Client: My target is an HTH cro/C1-type domain-containing protein from Bifidobacterium: MTNKQSMADRWIGATVSRLLKEDGYKYSDMARRMRMPYSTFSAKRHGRSPFSFPEIYAICLITGRDPAEFVPPKSHLRLLPKHPGK

My starting antibody Fv is: VH: QVQLVQSGAEVKKPGASVKVSCKASGYTFTYSMIHWVRQAPGQGLEWMGYIILIGNIIEYNQKFKDRVTMTRDTSTSTVYMELSSLRSEDTAVYYCARIERFEDGYAYWGQGTLVTVSS VL: DVVMTQSPLSLPVTLGQPASISCRSSQSLLSPRLEDHIHWFQQRPGQSPRRLIYKASNRDSGVPDRFSGSGSGTDFTLKISRVEAEDVGVYYCSQDLLGPLTFGGGTKVEIK

In silico complex, binder last:
Amino acid sequence: MTNKQSMADRWIGATVSRLLKEDGYKYSDMARRMRMPYSTFSAKRHGRSPFSFPEIYAICLITGRDPAEFVPPKSHLRLLPKHPGK
Amino acid sequence: QVQLVQSGAEVKKPGASVKVSCKASGYTFTYSMIHWVRQAPGQGLEWMGYIILIGNIIEYNQKFKDRVTMTRDTSTSTVYMELSSLRSEDTAVYYCARIERFEDGYAYWGQGTLVTVSS
Amino acid sequence: DVVMTQSPLSLPVTLGQPASISCRSSQSLLSPRLEDHIHWFQQRPGQSPRRLIYKASNRDSGVPDRFSGSGSGTDFTLKISRVEAEDVGVYYCSQDLLGPLTFGGGTKVEIK
């Protein structure tokens, strides 16, 4: 039941998690700054739902990170093929 | 030349509120972080908070959190700072500033808005 | 709140001579990425502030190379190698790593 989670979403979520840890931001503090429930932020960090581009850019504005650091590798830009029986 | 244009000077009595506008012009604003910084006469700079236009993300300096409200109007690329329950100590020039921390990011300040609180 | 302490408060200088402004923070501004989150602003008389230096030593676009920043951790310096008349004004350090943004008290540079 995970066929809707994209490789890009998992990569972006992992990148957010890594870069926040490297920069010394607690995940709960970032979720609060973004006015996002912690459970929602956690789901996005783990790639279970996508960060929107405005959310990523807000993280960049807060942390000072270059938005280019959140561009997934080309191999991660594909969605998984749709299930044939859909 | 100046990309952030603020509303004009205001004179207020103690206990009133003031709402200062900051209009951004050009193509630079949807993804902007706009700070508000004030400067009392002969004093230094004091950060009041920021608003990120996209996503409407707002952080206030705790000193002002009970009296300050920051809002935006995306259709006009304008941000507002409202300070309530004014005191004489709130007499200051209020600046909006777009400050980006990216390597080649921008740092632009509005012209400032003098707010004078006197009885 | 991180307290930013500048010295001197007033700095009279002779044209063409160097100037040096100190900023000390109450807590380390060194991030886990090994970048110091201190920034320098100039405010000329009657004007809005202008950023000169970001992250301790990086000169902002259009800032003359006579301005340089240095230091790490809690002790930082802004230097002007040869002061020109247009350098008159108040200089502020600021930090944006910890808690609310805070500014130093300012250093007024003037020609003697």

Where does it sit?

Consultant: Mainly on the target helix carrying P54, Y57, L61 and I62, the G64–R65 loop after it, and the R33–M34–R35 stretch. Antibody residues take H: or L: and are numbered sequentially along each chain; unprefixed residues are the target's. All structures and binding changes here are computed, and none has been confirmed by measurement.

Client: H:I52, in CDR-H2, packs against L61 and I62. Any binding benefit from H:I52R?

Consultant: None. It's a predicted liability, and the mutant has no reliable pose. A long, charged side chain probably suits this hydrophobic patch poorly.

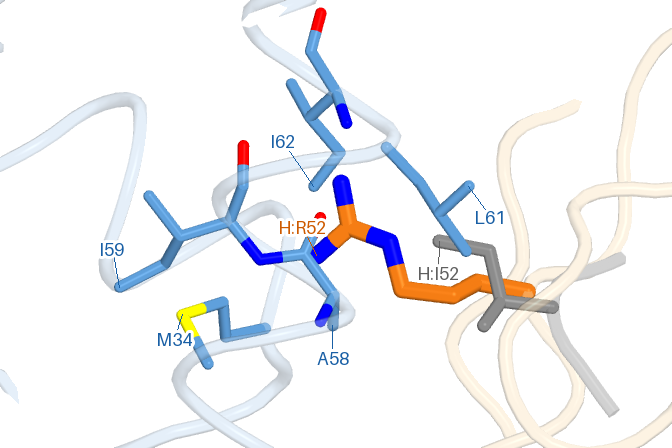
H:I52R laid onto the parent's pose near L61 and I62, with the old side chain gray, the new one orange and target residues blue. Each close-up shows one of several predicted models, with close polar atoms joined by dashes; only those that persist from model to model count as bonds in the text.

Client: H:Y31, in CDR-H1, rests on F53 and Y57. Suppose I say H:Y31L would impair recognition. True?

Consultant: Not true; predicted recognition improves greatly, and this becomes the parent. Leucine packs on Y57 and gains a backbone hydrogen bond to it. The pose shifts, bringing H:I54 against F53 and Y57, and H:Y50 to the R33 backbone. The smaller side chain may let the antibody settle better.

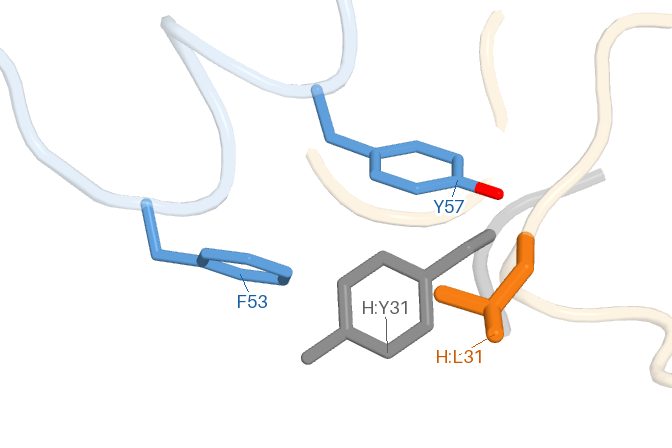
H:Y31L beside F53 and Y57.

Client: H:I52 now contacts A58 and I62. Does H:I52V bind less well than the parent?

Consultant: Yes, far less well in the prediction. Valine reaches A58 and L61 but not I62, while H:I57 loses R35 and H:F102 loses G64. The missing methyl may matter through its effect on this particular pose.

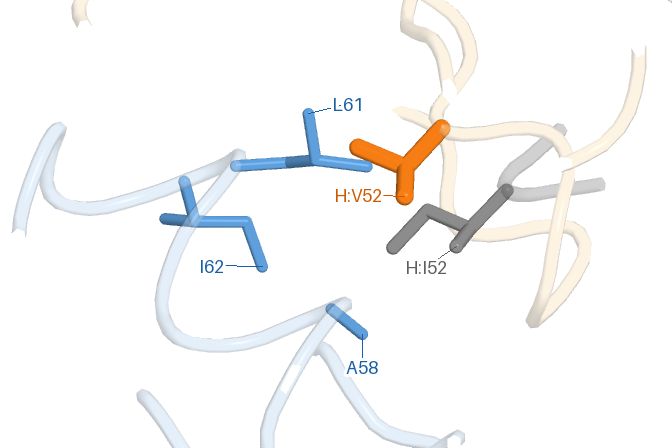
H:I52V among A58, L61 and I62.

Client: H:E59 forms a salt bridge with R32 and packs on R33. L:H37 hydrogen-bonds to the D23 backbone and lies against Y25. Is H:E59D/L:H37W a stronger binder?

Consultant: No, it's predicted to be weaker. Aspartate keeps the salt bridge but loses R33, and tryptophan only grazes T63. Either the shorter acid or the lost histidine contacts could be responsible.

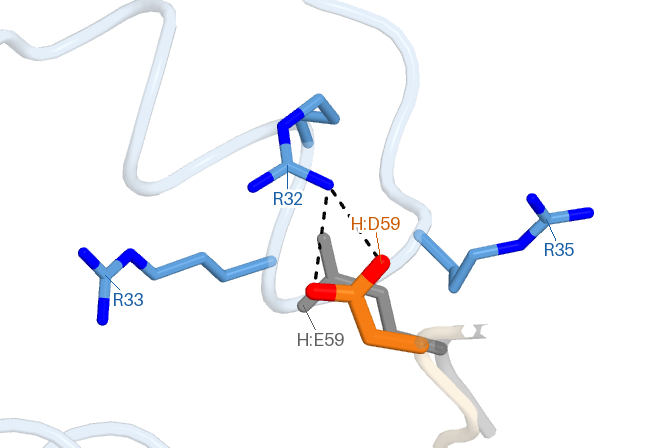
H:E59D near R32, R33 and R35.

Client: H:I57 lies against M34 and R35, and L:S31 against D23. With H:I57F/L:S31D, is binding tightened or loosened?

Consultant: Greatly loosened, by the look of the model. Phenylalanine keeps M34 and trades R35 for P54, E55 and A58. The new aspartate sits beside D23, and L:H37 loses its hydrogen bond there. Repulsion between the acids is plausible, though the mutations aren't separated.

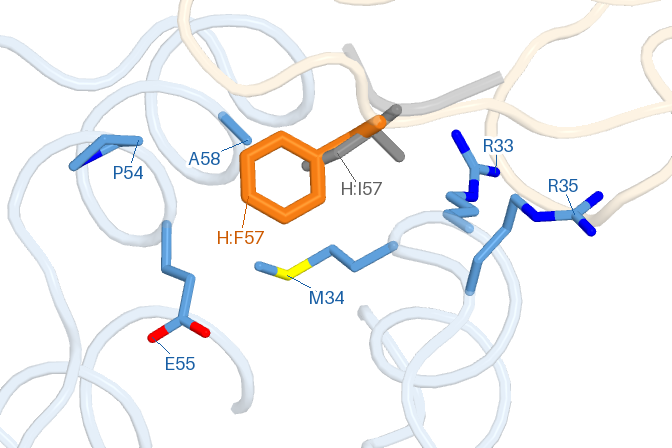
H:I57F near M34, R35, P54, E55 and A58.

Client: H:G55 just brushes P54, and L:L98, in CDR-L3, packs on K26 and D29. Should I expect H:G55L/L:L98M to leave binding intact, or change it?

Consultant: Expect a change for the worse. Leucine gains packing on P54 and E55, but methionine finds no lasting contact, and H:Y50 and H:E59 both let go of R33. Those losses may outweigh the gain.

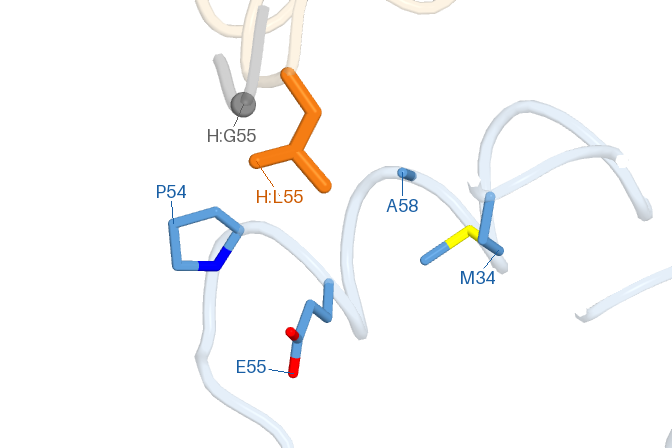
H:G55L beside P54 and E55.

Client: H:Y50 hydrogen-bonds to the R33 backbone. L:R33 packs on E22, shares a backbone hydrogen bond with it and forms a salt bridge with D23, though it lies near the positive R65. Any benefit from H:Y50E/L:R33F?

Consultant: None. It's a large predicted liability, with no dependable pose. Losing the tyrosine and the salt bridge together may remove too much anchoring.

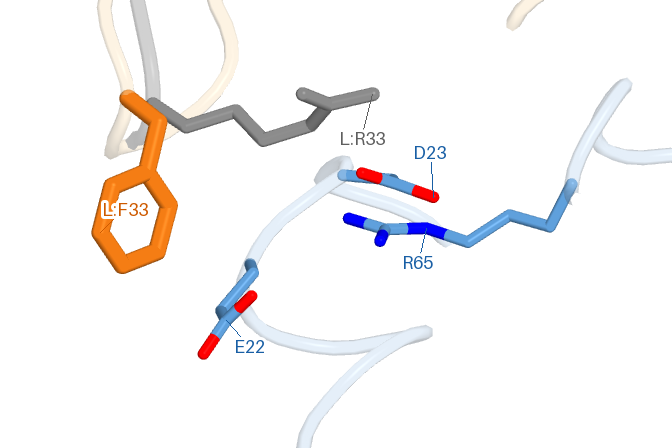
L:R33F near E22, D23 and R65.

Client: H:G55 skims P54, and L:S31 packs on D23. I claim H:G55A/L:S31G would impair recognition. True?

Consultant: True, according to the prediction. Alanine hardly reaches P54 and A58, glycine has no stable contact, and H:Y50 and H:E59 again lose R33. Glycine might also make CDR-L1 too flexible, but either mutation could contribute.

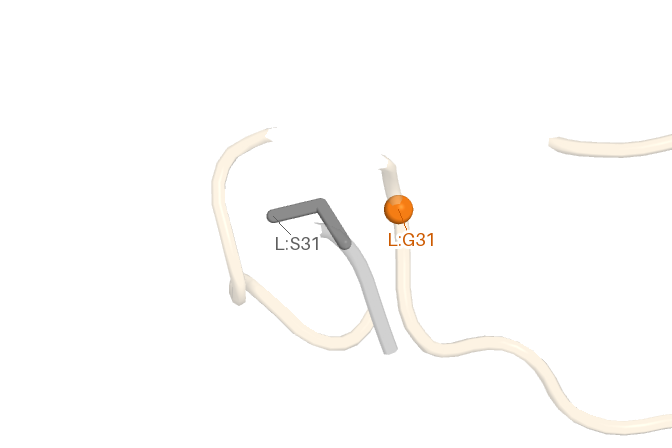
L:S31G, with the old binder laid onto the new pose and no target residue close enough to draw.

Client: L:P32 rests on E22. Does L:P32R bind less well than the parent?

Consultant: Yes, it's predicted to bind far less well. Arginine keeps E22 and adds a backbone hydrogen bond to it, but also presses against K21. Pairing those positive charges probably costs more than the bond returns.

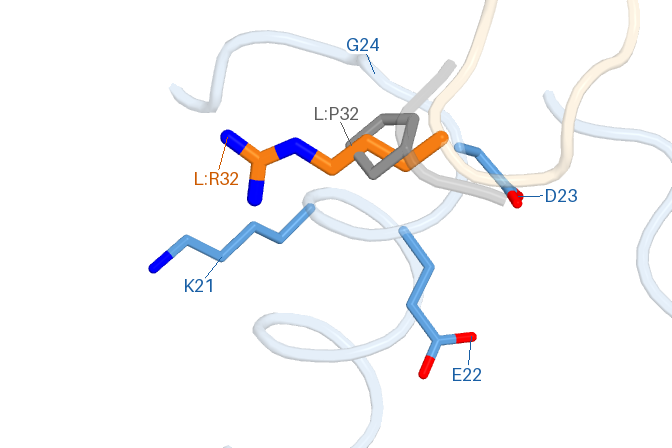
L:P32R beside K21 and E22.

Client: Back to L:S31, which touches D23. Is L:S31T a stronger binder?

Consultant: No, weaker in the model. Threonine packs on D23 and G24, but L:H37 loses its bond to the D23 backbone. Every mutant replacing this serine has fallen behind, which suggests its small, neutral, polar side chain fits the spot.

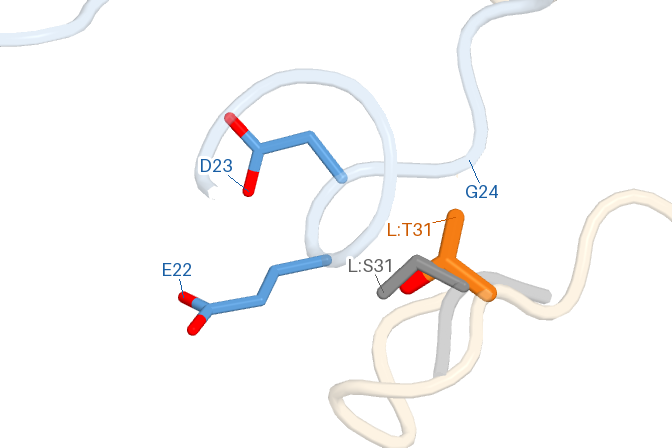
L:S31T beside D23 and G24.

Client: H:I57 packs on M34 and R35, while L:P100 has no regular contact. Does H:I57L/L:P100L tighten or loosen binding?

Consultant: Tightens it, by the look of the prediction, so this is the new parent. H:L57 keeps both contacts, L:L100 packs on R33, and H:Y50 moves its hydrogen bond from that arginine's backbone to its side chain. Enclosing R33 may help, though neither mutation can be credited alone.

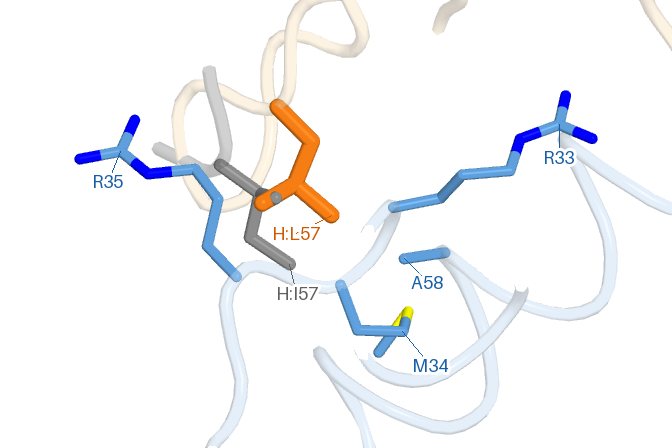
H:I57L beside M34 and R35.

Client: H:F102, in CDR-H3, covers C60, L61, G64 and R65. L:G99 only grazes Y25, R33 and I62. Should H:F102I/L:G99L leave binding intact?

Consultant: It's predicted to change it for the worse. Isoleucine contacts Y57, C60 and L61 but misses G64 and R65. Leucine gains I62, while H:M33 loses L61 and H:R101 loses Y25. The ring's breadth may be needed, or the leucine may crowd its neighbors.

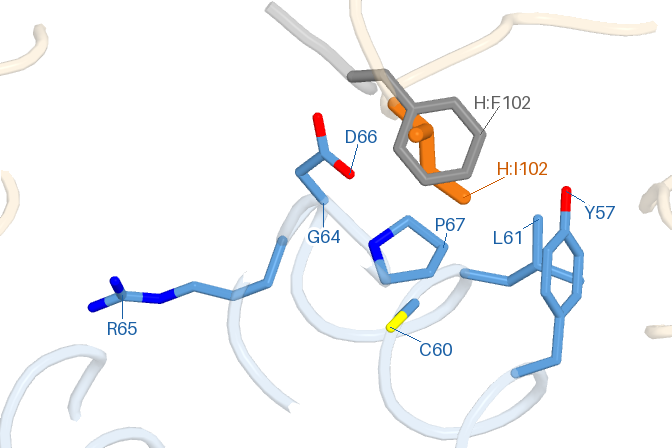
H:F102I near Y57, C60, L61, G64 and R65.

Client: H:Y50 hydrogen-bonds to R33. L:L98 now packs on Y25 and bonds to R33 through its backbone. Any benefit from H:Y50R/L:L98P?

Consultant: None; the model makes it a severe liability. Arginine merely brushes I62, and proline, which has no backbone NH, keeps only Y25. H:E59 and L:L100 also lose their packing on R33. Dismantling the contacts around that arginine is the likely cause.

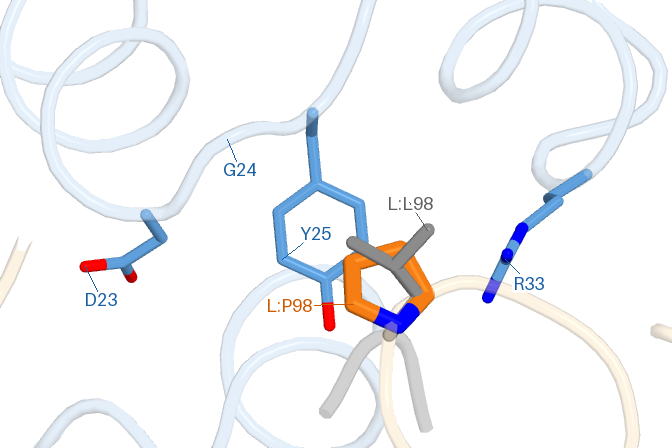
L:L98P near Y25 and R33.

Client: H:L57 sits against M34 and R35. Is it true that H:L57Y would impair recognition?

Consultant: Not true; predicted recognition stays steady, and the parent stands. Tyrosine keeps M34 and swaps R35 for A58, while H:Y50 loses its R33 bond. The position seems to tolerate a ring, which casts more suspicion on the aspartate in H:I57F/L:S31D.

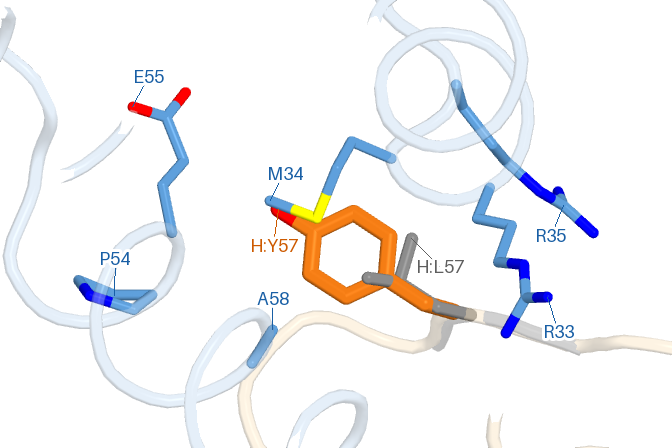
H:L57Y near M34, R35 and A58.

Client: H:R101 hydrogen-bonds to Y25 and the backbones of I62 and T63. L:R33 now lies against the like-charged R65. Does H:R101P/L:R33D bind less well?

Consultant: Yes, less well, as modelled. Proline only packs on G64, and aspartate exchanges one like-charged neighbor for another, E22. H:E59 gains a salt bridge with R33, but that apparently can't compensate. Arginine's hydrogen bonds at the helix end may be hard to replace.

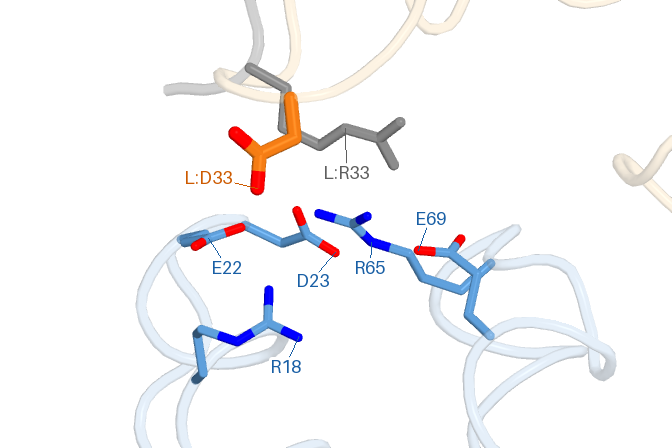
L:R33D near E22, D23 and R65.

Client: H:S32 scarcely reaches L61, and H:G55 now has no consistent contact. Is H:S32A/H:G55L a stronger binder?

Consultant: Yes, it's predicted to be stronger and becomes the parent. Alanine still just grazes L61, while leucine packs on P54 and E55. H:L31 and H:I54 regain contacts with Y57, and H:E59 adds a salt bridge with R35. Leucine plausibly fills empty space, but it fared worse alongside L:L98M on an earlier parent, so its partner or background matters.

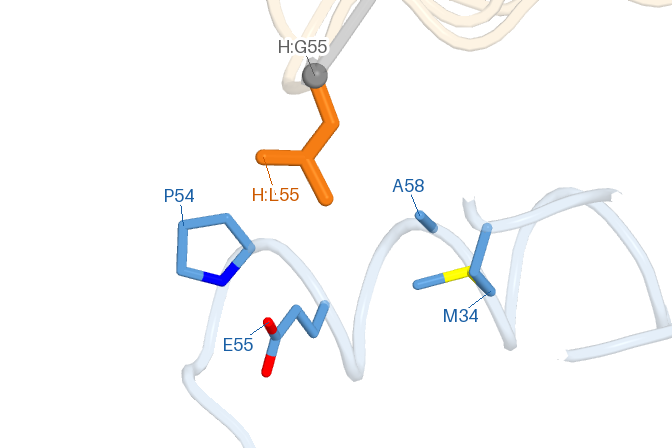
H:G55L beside P54 and E55.

Client: L:P32 now touches E22 and D23. With L:P32I, is binding tightened or loosened?

Consultant: Seemingly neither, in the prediction, so the parent stays. Isoleucine keeps E22 alone, and H:E59 loses its R35 salt bridge. Proline looks dispensable, which fits charge or length being the trouble with arginine here.

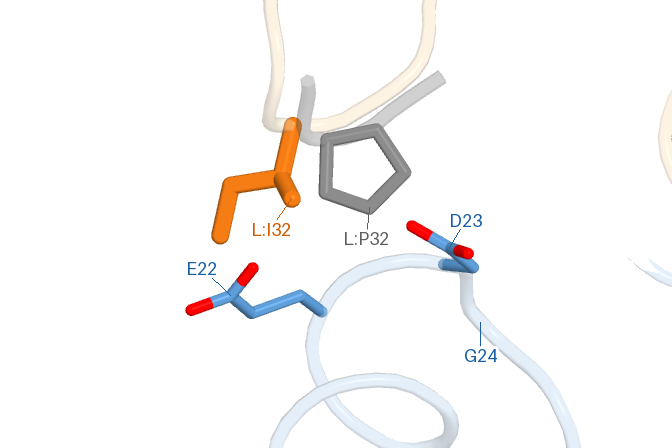
L:P32I near E22 and D23.

Client: H:I52 packs on A58, L61 and I62, and H:I58 bonds to R35 through its backbone. Should I expect H:I52V/H:I58A to leave binding intact, or change it?

Consultant: Expect it to stay intact, so the parent is retained. Alanine preserves the backbone bond. Valine keeps only A58, but H:M33 picks up I62 and H:I54 picks up A58. Those neighbors may compensate, although the contacts don't fully explain why valine was so costly earlier.

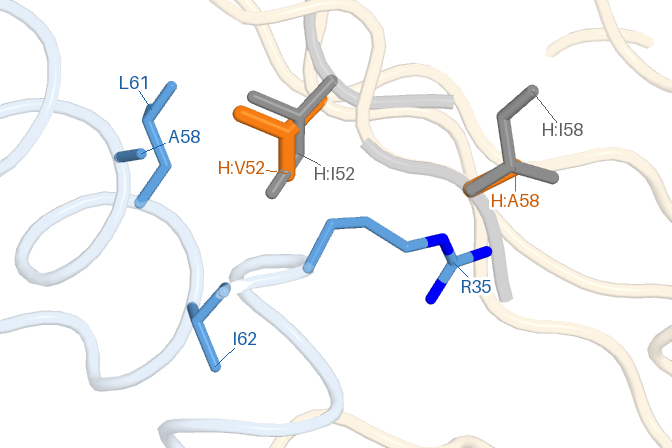
H:I52V/H:I58A near R35, A58, L61 and I62.

Client: Which design comes out best?

Consultant: The one carrying H:Y31L/H:S32A/H:G55L/H:I57L/L:P100L. It has a confidently modelled interface and is predicted to bind far better than the start: VH: QVQLVQSGAEVKKPGASVKVSCKASGYTFTLAMIHWVRQAPGQGLEWMGYIILILNLIEYNQKFKDRVTMTRDTSTSTVYMELSSLRSEDTAVYYCARIERFEDGYAYWGQGTLVTVSS VL: DVVMTQSPLSLPVTLGQPASISCRSSQSLLSPRLEDHIHWFQQRPGQSPRRLIYKASNRDSGVPDRFSGSGSGTDFTLKISRVEAEDVGVYYCSQDLLGLLTFGGGTKVEIK

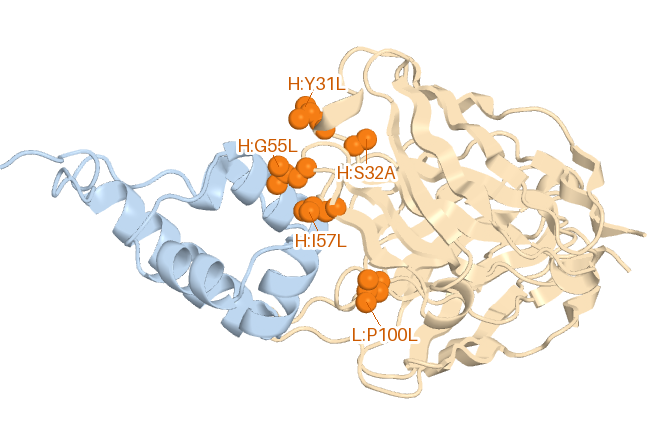
The final complex, with the target pale blue, the binder pale orange and side chains that differ from the start as orange spheres.

Client: So what does this target want from a binder?

Consultant: The predictions favor hydrophobic cover along the P54–I62 helix: leucine at H:31 against Y57, aliphatic side chains at H:52, H:54 and H:55, and H:M33 and H:F102 over L61. Leucine or tyrosine at H:57 serves for M34.

They also favor surrounding R33 with H:Y50, L:L98 and L:L100, keeping glutamate at H:59 for R32 and R35, and keeping arginine at H:101 for Y25 and the helix end. Much of that evidence comes from paired mutations, so individual contributions remain uncertain.

Avoid arginine at H:52 or L:32, charged replacements for H:Y50, and swapping out L:S31 beside D23. Shortening H:I52 is risky and seems to depend on its surroundings.